# Single changes to a nanobody designed against a Klebsiella helix-turn-helix transcriptional regulator

Target sequence: MNIKPSGELGKKLKSIRVSEGISQSVLSDLTGISISTIKKYESGIIEPGGVTLRRFTTHQSFKKYTLWLMSDETSEAAGQVAPRLNFDEGDTNEH

Starting nanobody (VHH) sequence: QVQLVESGGGPVEAGGSLRLSCAASGRGAKRLLKAWFRQAPGKEREFLSVLRWSDGRTSIADSVKGRFTMSRDPAKITVYLQMNGLKPEDTAVYYCAAVPGFDSGSYRRADYYDDWGQGTQVTVSS

Predicted complex (target, then binder):
């Protein structure tokens, strides 16, 4: 009956890291989360808990993603954004 | 969780057009990436296009560029695939897929996407 965890938060955390152009090592330095744990979040092996999420939502570099991370919503008025990555990495068709 | 419902498939003559729709609902309806794939009999799922929900930016696979376009209606939380100049080779089941974020380059792989619709059949007769 229970559905396997999708790794939703892990994929969102990875999207933030990649959008900022930083490595897992740099993310570890910025957040205090071990590289091993970051790898587990990003692969979906474990889900991040509230303590981990707070390290992102209160961090000067990442708090702009808080609304999106928690709700998929954005707000220009509140300076709240989603990660922006260019689709033209690799072989893509752009408009 | 998110529900994805495709519609707009059916039979069409070669050279014709169809617009497919994929309505999203439930928690996660506004997931960051939405994509169209298709699967012809005996083949693997083929990436066609992707849309980033936060800003509507799209990318289209080379194989269908110039014939297919992807768009959205934010109010209905719906993405579309406009298919023009249809050929018998376009006959396939067309699927809508979604994922909450993305890894560089992974959005073209079917196994990256977490949520899938049931698909809609497109059959192009000569």
């Amino acid at each position: 009956m229970n559905i396997k965890p999708s790794g939703e938060l892990g994929k969102k955390l990875k999207s933030i890291r990649v959008s900022e152009g930083i490595s897992q090592s740099v993310l570890s330095d910025l957040t205090g989360i071990s590289i091993s744990t970051i790898k587990k979040y990003e692969s979906g092996i474990i889900e991040p808990g509230g303590v981990t999420l707070r390290r992102f939502t209160t961090h000067q570099s990442f708090k702009k993603y808080t609304l999106w991370l928690m709700s998929d919503e954005t707000s220009e008025a509140a300076g709240q954004v989603a990660p922006r990555l260019n689709f033209d990495e690799g072989d893509t068709n752009e408009h | 969780q998110v529900q994805l419902v495709e519609s707009g498939g059916g039979p069409v003559e070669a050279g014709g057009s169809l617009r497919l729709s994929c309505a999203a609902s439930g928690r996660g309806a506004k997931r960051l990436l939405k994509a169209w794939f298709r699967q012809a009999p005996g083949k693997e799922r083929e990436f066609l296009s992707v849309l980033r929900w936060s800003d509507g930016r799209t990318s289209i696979a080379d194989s269908v560029k110039g014939r297919f376009t992807m768009s959205r209606d934010p109010a209905k939380i719906t993405v579309y695939l406009q298919m023009n100049g249809l050929k018998p080779e376009d006959t396939a089941v067309y699927y809508c897929a979604a994922v909450p974020g993305f890894d560089s380059g992974s959005y073209r792989r079917a196994d990256y996407y977490d949520d899938w619709g049931q698909g809609t059949q497109v059959t192009v007769s000569s």

The site on the regulator comprised helical residues, including E8, K11, K12, K14, S15 and W68, and loop residues, including E73, L85 and F87. In the starting design, the nanobody's CDR1 met target E8, W68, E73 and F87, CDR2 lay around target F87, and CDR3 ran along the target's lysine-rich helical stretch.

Nothing was tested in the laboratory: all structures and effects on binding came from computation. Numbering is sequential along each chain and follows no antibody scheme. Every change was made in the nanobody and compared with the baseline, the best design up to that point.

## Design 1: T58L

T58, in CDR2, only grazed target F87 and E94. Versus the baseline, T58L was predicted to be a much weaker binder. No reliable binding pose emerged, and such slight original contacts did not explain why.

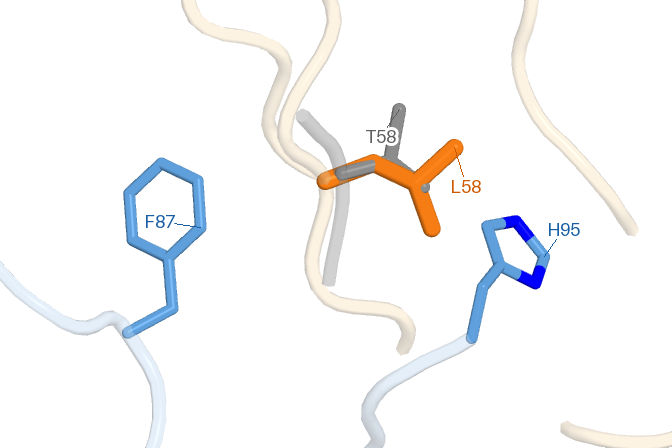
T58L overlaid on the baseline pose near target F87 and H95, with the old side chain gray, the new one orange and target residues blue. Only one of the repeated predictions is pictured each time, with dashes for its possible hydrogen bonds; only those that persist from model to model count as bonds in the text.

## Design 2: S59F

The neighboring S59 rested against target F87. With phenylalanine there, the modelled interface bound far worse. The complex could not be placed with confidence, perhaps because a ring needed more room than the small serine had occupied.

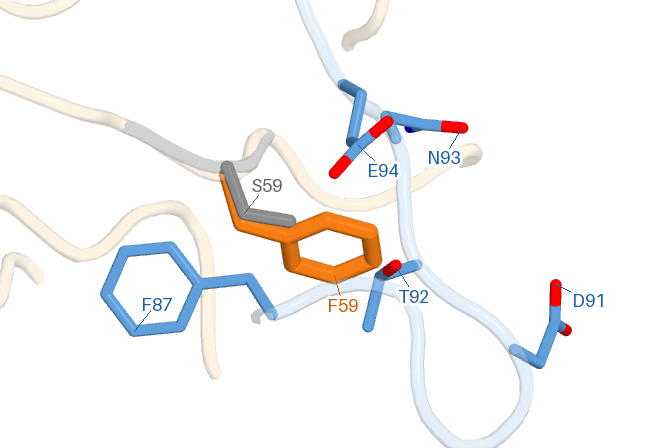
S59F overlaid on the baseline pose, with target F87 and D91 through E94.

## Design 3: Y112N

Y112, in CDR3, lay against target K11 and hydrogen-bonded to it through its own backbone. Y112N was predicted to be highly detrimental to binding. The pose became uncertain. Asparagine retains the backbone groups, so the likelier cause was loss of the ring, which can cover a lysine's nonpolar stem and support the loop.

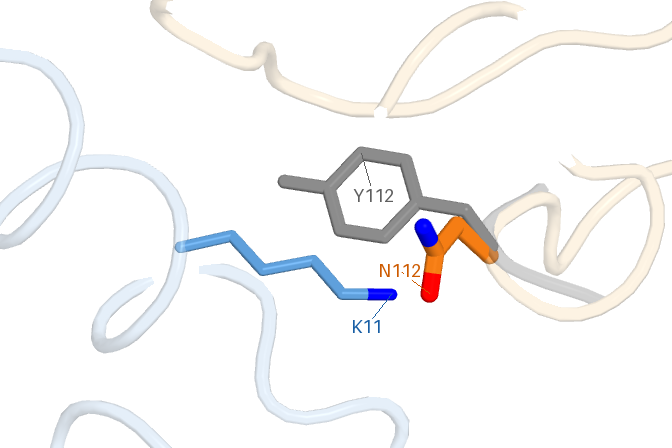
Y112N overlaid on the baseline pose beside target K11.

## Design 4: S59Y

This design replaced S59, the serine touching target F87, with tyrosine. The change gave much looser predicted binding. As with phenylalanine, no dependable pose was found, suggesting that a hydroxyl group could not compensate for the ring's bulk.

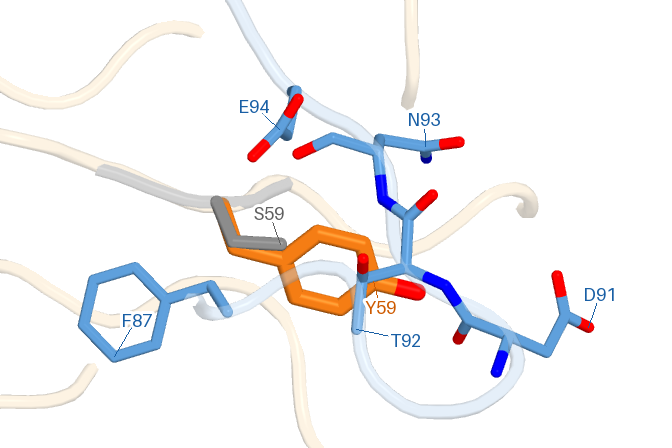
S59Y overlaid on the baseline pose, with target F87 and D91 through E94.

## Design 5: V50W

V50, in CDR2, made nonpolar contact with target F87. The V50W variant showed greatly reduced computed binding. Its placement was unresolved; the large indole may have filled the space that the target's ring needed.

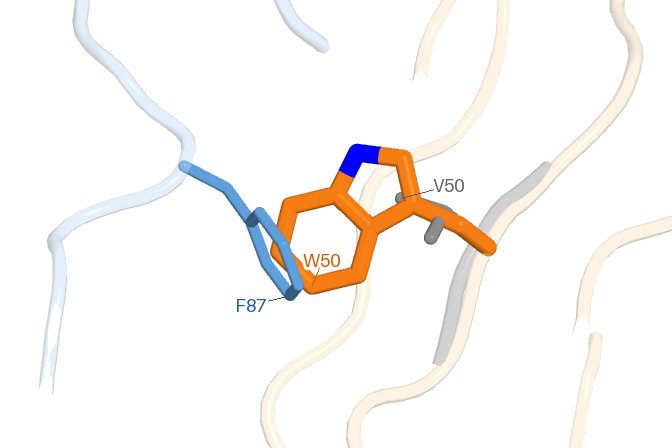
V50W overlaid on the baseline pose next to target F87.

## Design 6: R52S

R52, in CDR2, leaned on target F87 and hydrogen-bonded to the backbone of target L85. Against the baseline, R52S was expected to be a far weaker binder. No convincing pose remained. Serine was probably too short to replace the arginine's nonpolar stem alongside target F87.

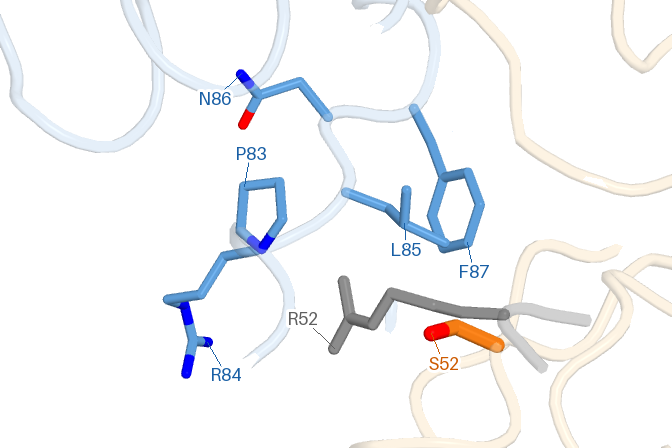
R52S with target residues P83 through F87.

## Design 7: P100Y

P100, in CDR3, sat against target E8 and K12. For P100Y, the interface was predicted to bind much worse. The pose was poorly defined, plausibly because tyrosine both removed proline's restraint on the loop and added bulk against the helix.

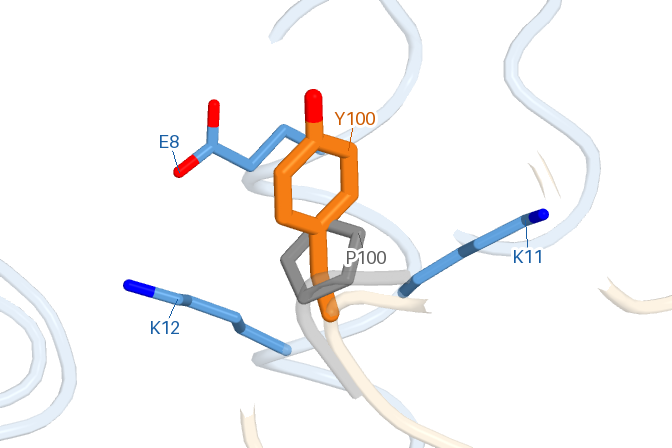
P100Y with target E8, K11 and K12.

## Design 8: K30H

K30, in CDR1, lay against target E73 and formed a salt bridge with it. K30H was predicted to be detrimental to binding. H30 only brushed target D72, although nanobody D103 gained contact with target V18. Histidine, shorter and mostly uncharged, apparently could not sustain the ion pair.

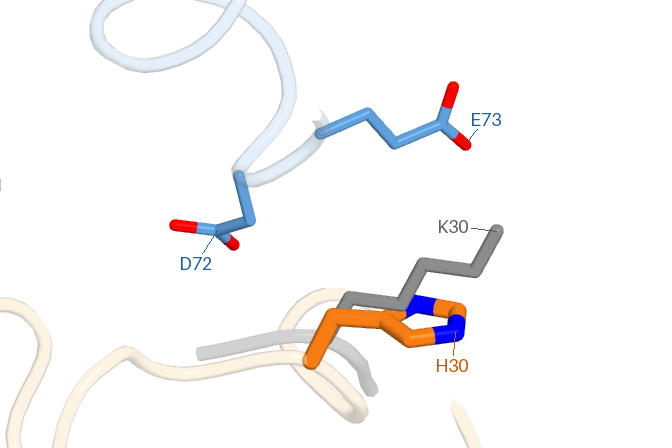
K30H with target D72 and E73.

## Design 9: G101Y

G101, in CDR3, made marginal contact with target K11 and S15. Introducing tyrosine led to far looser modelled binding. No trustworthy pose was obtained. Having no side chain, glycine may have let the loop approach the helix more closely than a ring allowed.

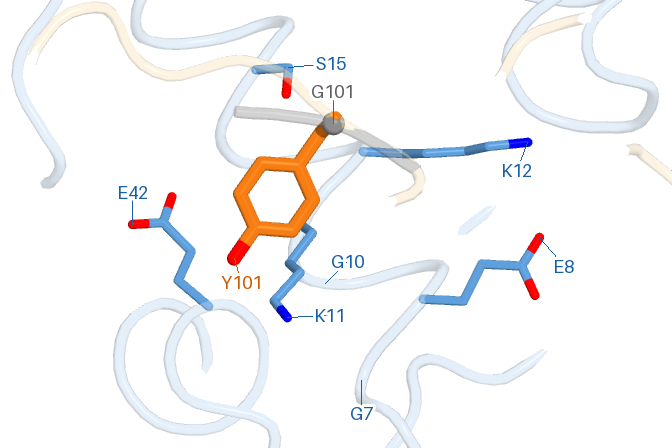
G101Y overlaid on the baseline pose, with target residues including E8, K11, K12 and S15.

## Design 10: R52L

Here leucine replaced R52, which touched target F87 and hydrogen-bonded to the target L85 backbone. The variant showed improved predicted binding and became the baseline. L52 kept the contact with target F87, while nanobody R57 took over the hydrogen bond to target L85. Nanobody L33 and R57 both lost contact with target F87. Taken with R52S, this suggested that position 52 needed nonpolar bulk more than charge.

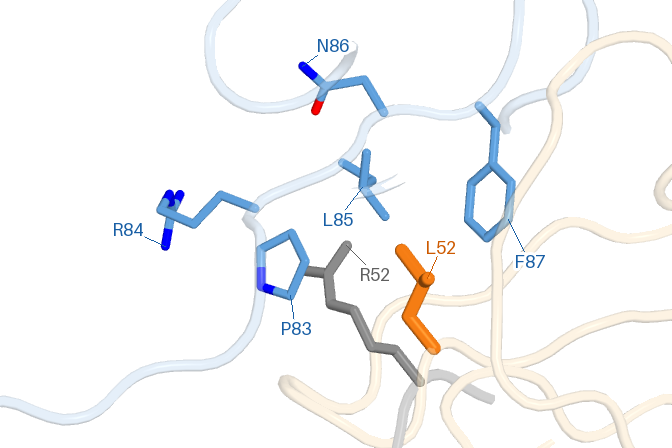
R52L with target residues P83 through F87.

## Design 11: G101Q

Glutamine was placed at G101, which had lightly touched target K11 and S15. Versus the R52L baseline, this variant was predicted to be the weaker binder. Q101 reached target K11 and K12, but nanobody V99 and Y112 lost their contacts with target K11, including the hydrogen bond from Y112. The new side chain seemed to displace its neighbors, again pointing to limited room.

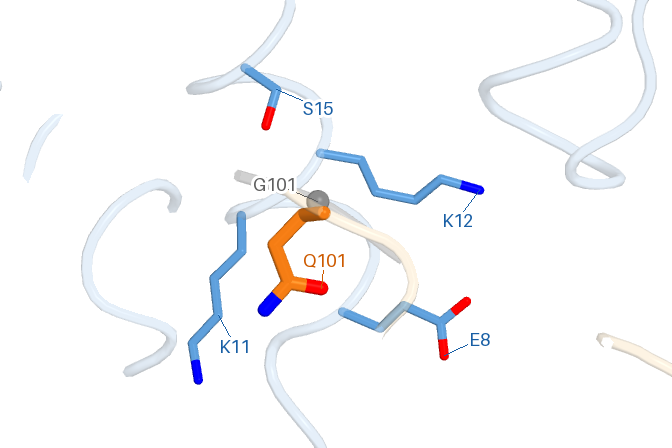
G101Q with target E8, K11, K12 and S15.

## Design 12: D103G

D103, in CDR3, formed a salt bridge with target K14. For D103G, the modelled interface bound better, and the change was carried forward with R52L.

The pose shifted, and the G103 backbone hydrogen-bonded to target K14. Nanobody F102 gained a backbone-to-backbone hydrogen bond with target K11 and settled against target K14 and S15, while leaving target F87. Also lost were nanobody R57's hydrogen bond to target N86 and nanobody P100's contact with target K12. Glycine probably let the loop fit the helix closely enough to outweigh the salt bridge.

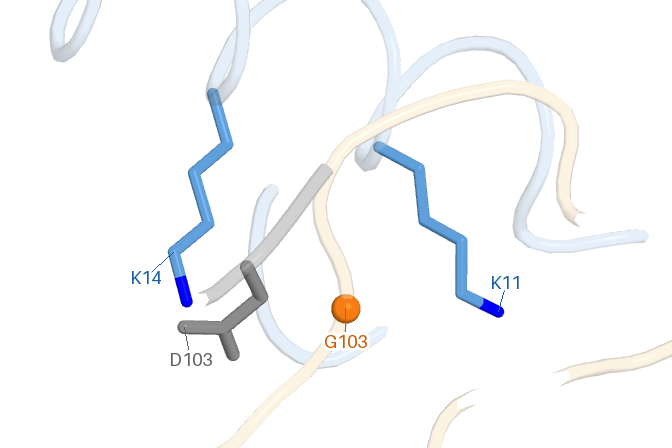
D103G with target K11 and K14.

## Design 13: F102L

F102, in CDR3, now lay against target K14, S15, V18 and L85, and its backbone hydrogen-bonded to target K11 and S15. F102L was predicted to be beneficial for binding and joined R52L and D103G in the baseline. L102 preserved all these interactions, while nanobody Y107 lost contact with target L85. The contacts did not explain the gain, though the more flexible leucine may have fitted the surface better.

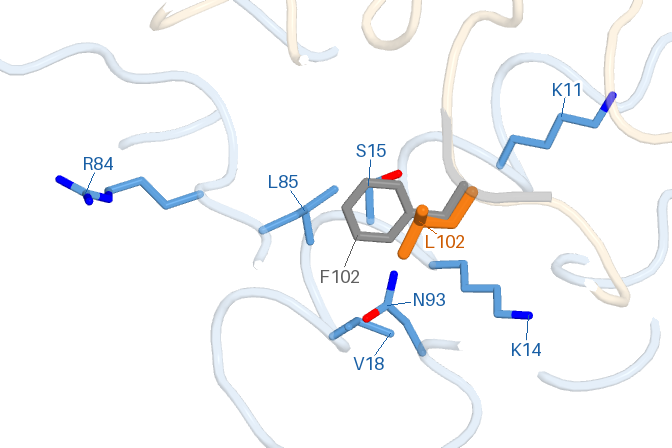
F102L with target residues including K11, K14, S15, V18 and L85.

## Design 14: L102A

L102, which touched target K14, S15, V18 and L85, was shortened to alanine. This produced looser computed binding. Only the backbone hydrogen bond to target S15 survived at this position. A methyl group was presumably too small to span the patch between target V18 and L85 as leucine and phenylalanine had.

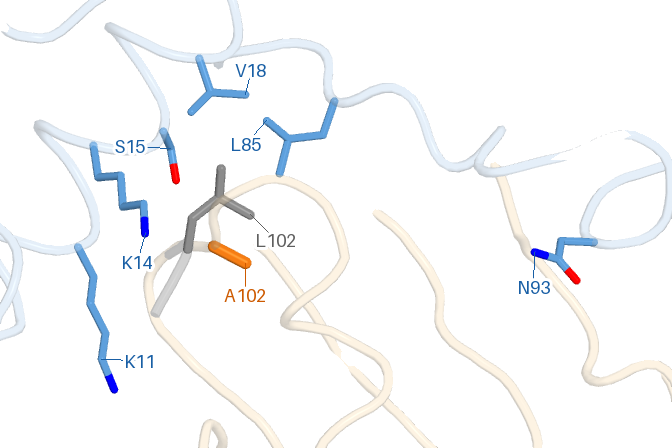
L102A with target residues including K11, K14, S15, V18 and L85.

## Design 15: L32P

L32, in CDR1, rested on target W68. The L32P variant showed sharply reduced predicted binding. P32 made no consistent target contact, and nanobody L33 came away from target F87, which it had touched in this baseline. Nanobody R27 gained a salt bridge with target E8. Proline likely removed a hydrophobic anchor and distorted the loop, a loss the new ion pair could not offset.

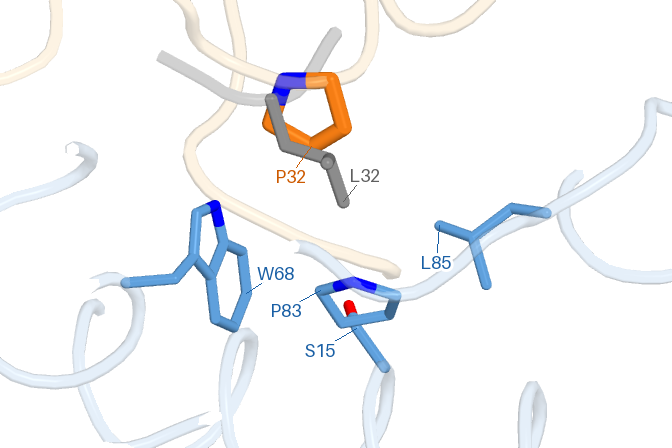
L32P with target S15, W68, P83 and L85.

## Design 16: S104T

S104, in CDR3, skimmed target K14, E42 and S43. The S104T variant was predicted to bind about as well as the baseline and was not retained. T104 made the same faint contacts, consistent with a peripheral position where an extra methyl group mattered little.

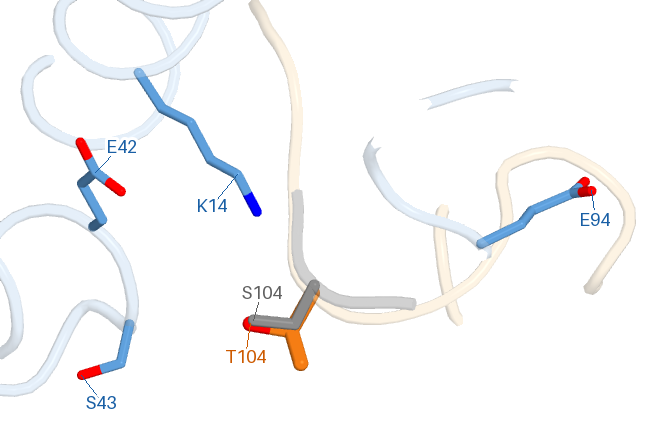
S104T with target K14, E42, S43 and E94.

## Design 17: V50F

Phenylalanine was substituted for V50, which touched target F87. The resulting interface bound far worse in the model. F50 still met target F87, but nanobody L33 and S59 no longer did. As suspected for tryptophan, the larger side chain probably pushed the target's ring out of its pocket.

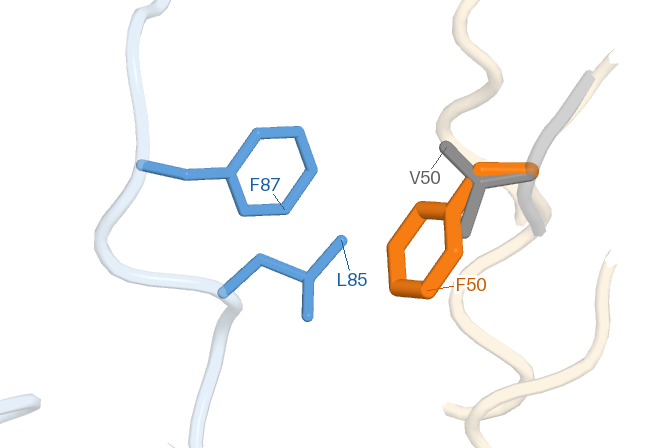
V50F with target L85 and F87, the baseline nanobody overlaid on the variant's pose.

## Design 18: S59I

S59, still in contact with target F87, was changed to isoleucine. S59I was expected to be strongly detrimental to binding. No reliable pose was found. A branched aliphatic residue thus fared like the two aromatics, implicating size, or possibly loss of the serine hydroxyl.

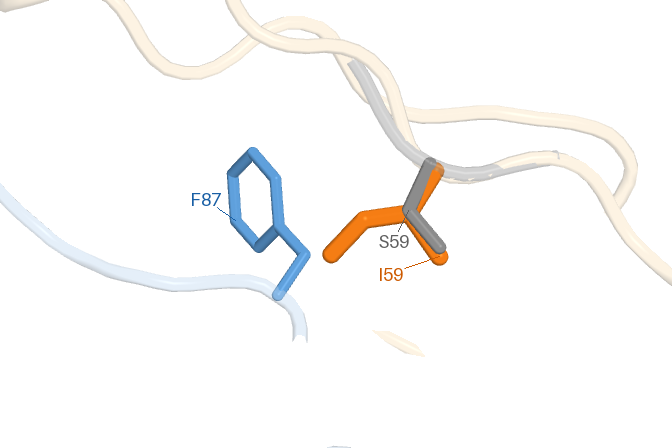
S59I overlaid on the baseline pose beside target F87.

## Design 19: L51W

L51, in CDR2, had only a glancing contact with target F87. Introducing tryptophan gave much looser predicted binding. The pose was uncertain, and the contacts offered no explanation; the indole may have disturbed the nanobody's own packing.

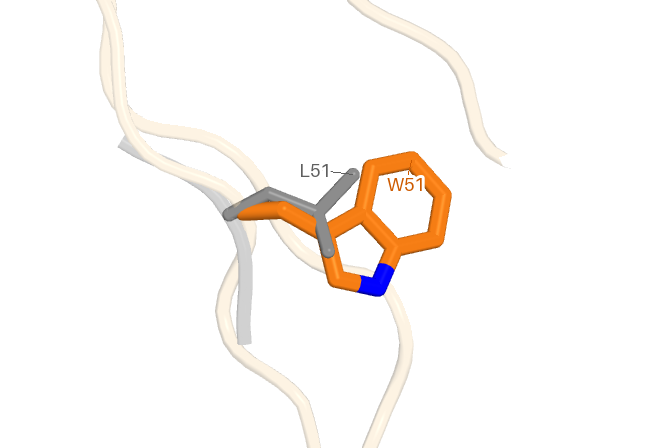
L51W overlaid on the baseline pose, with no target residue close enough to be drawn.

## The final design and what the target favored

The best design carried R52L, D103G and F102L. It had a confidently modelled interface and was predicted to bind far better than the starting nanobody.

Final sequence: QVQLVESGGGPVEAGGSLRLSCAASGRGAKRLLKAWFRQAPGKEREFLSVLLWSDGRTSIADSVKGRFTMSRDPAKITVYLQMNGLKPEDTAVYYCAAVPGLGSGSYRRADYYDDWGQGTQVTVSS

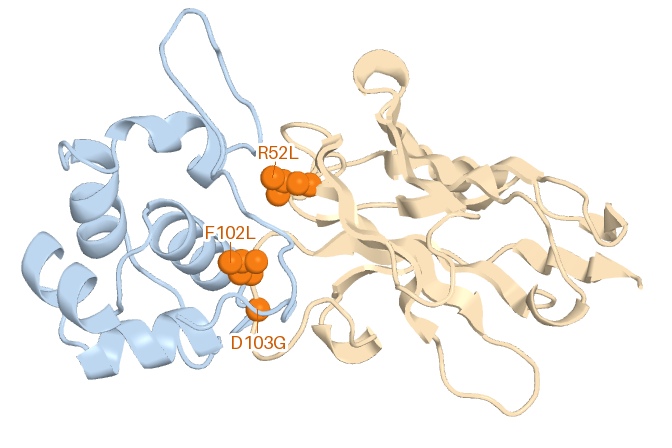
The final complex, with the target pale blue, the nanobody pale orange and the side chains that differ from the start as orange spheres.

The predictions favored a snug pocket for target F87, lined by nanobody L33, V50, L52, S59 and Y107. Leucine suited position 52 better than arginine and far better than serine. Valine at 50 and serine at 59 outperformed every larger replacement tried.

Along the target's K11–V18 helix, the predictions favored a close-fitting CDR3 that made hydrogen bonds through its backbone. This meant proline at 100, glycine at 101 and 103, and a medium-sized hydrophobic residue at 102 reaching target V18 and L85. Nanobody K30 paired with target E73, and nanobody L32 covered target W68; replacing either lowered predicted binding. The salt bridges from nanobody R31 to target E8 and from nanobody D114 to target K11 persisted but were not tested.

The changes to avoid, according to the predictions, were added bulk at nanobody positions 50, 51, 58, 59, 100 and 101, small side chains at 52 and 102, proline at 32 and asparagine at 112.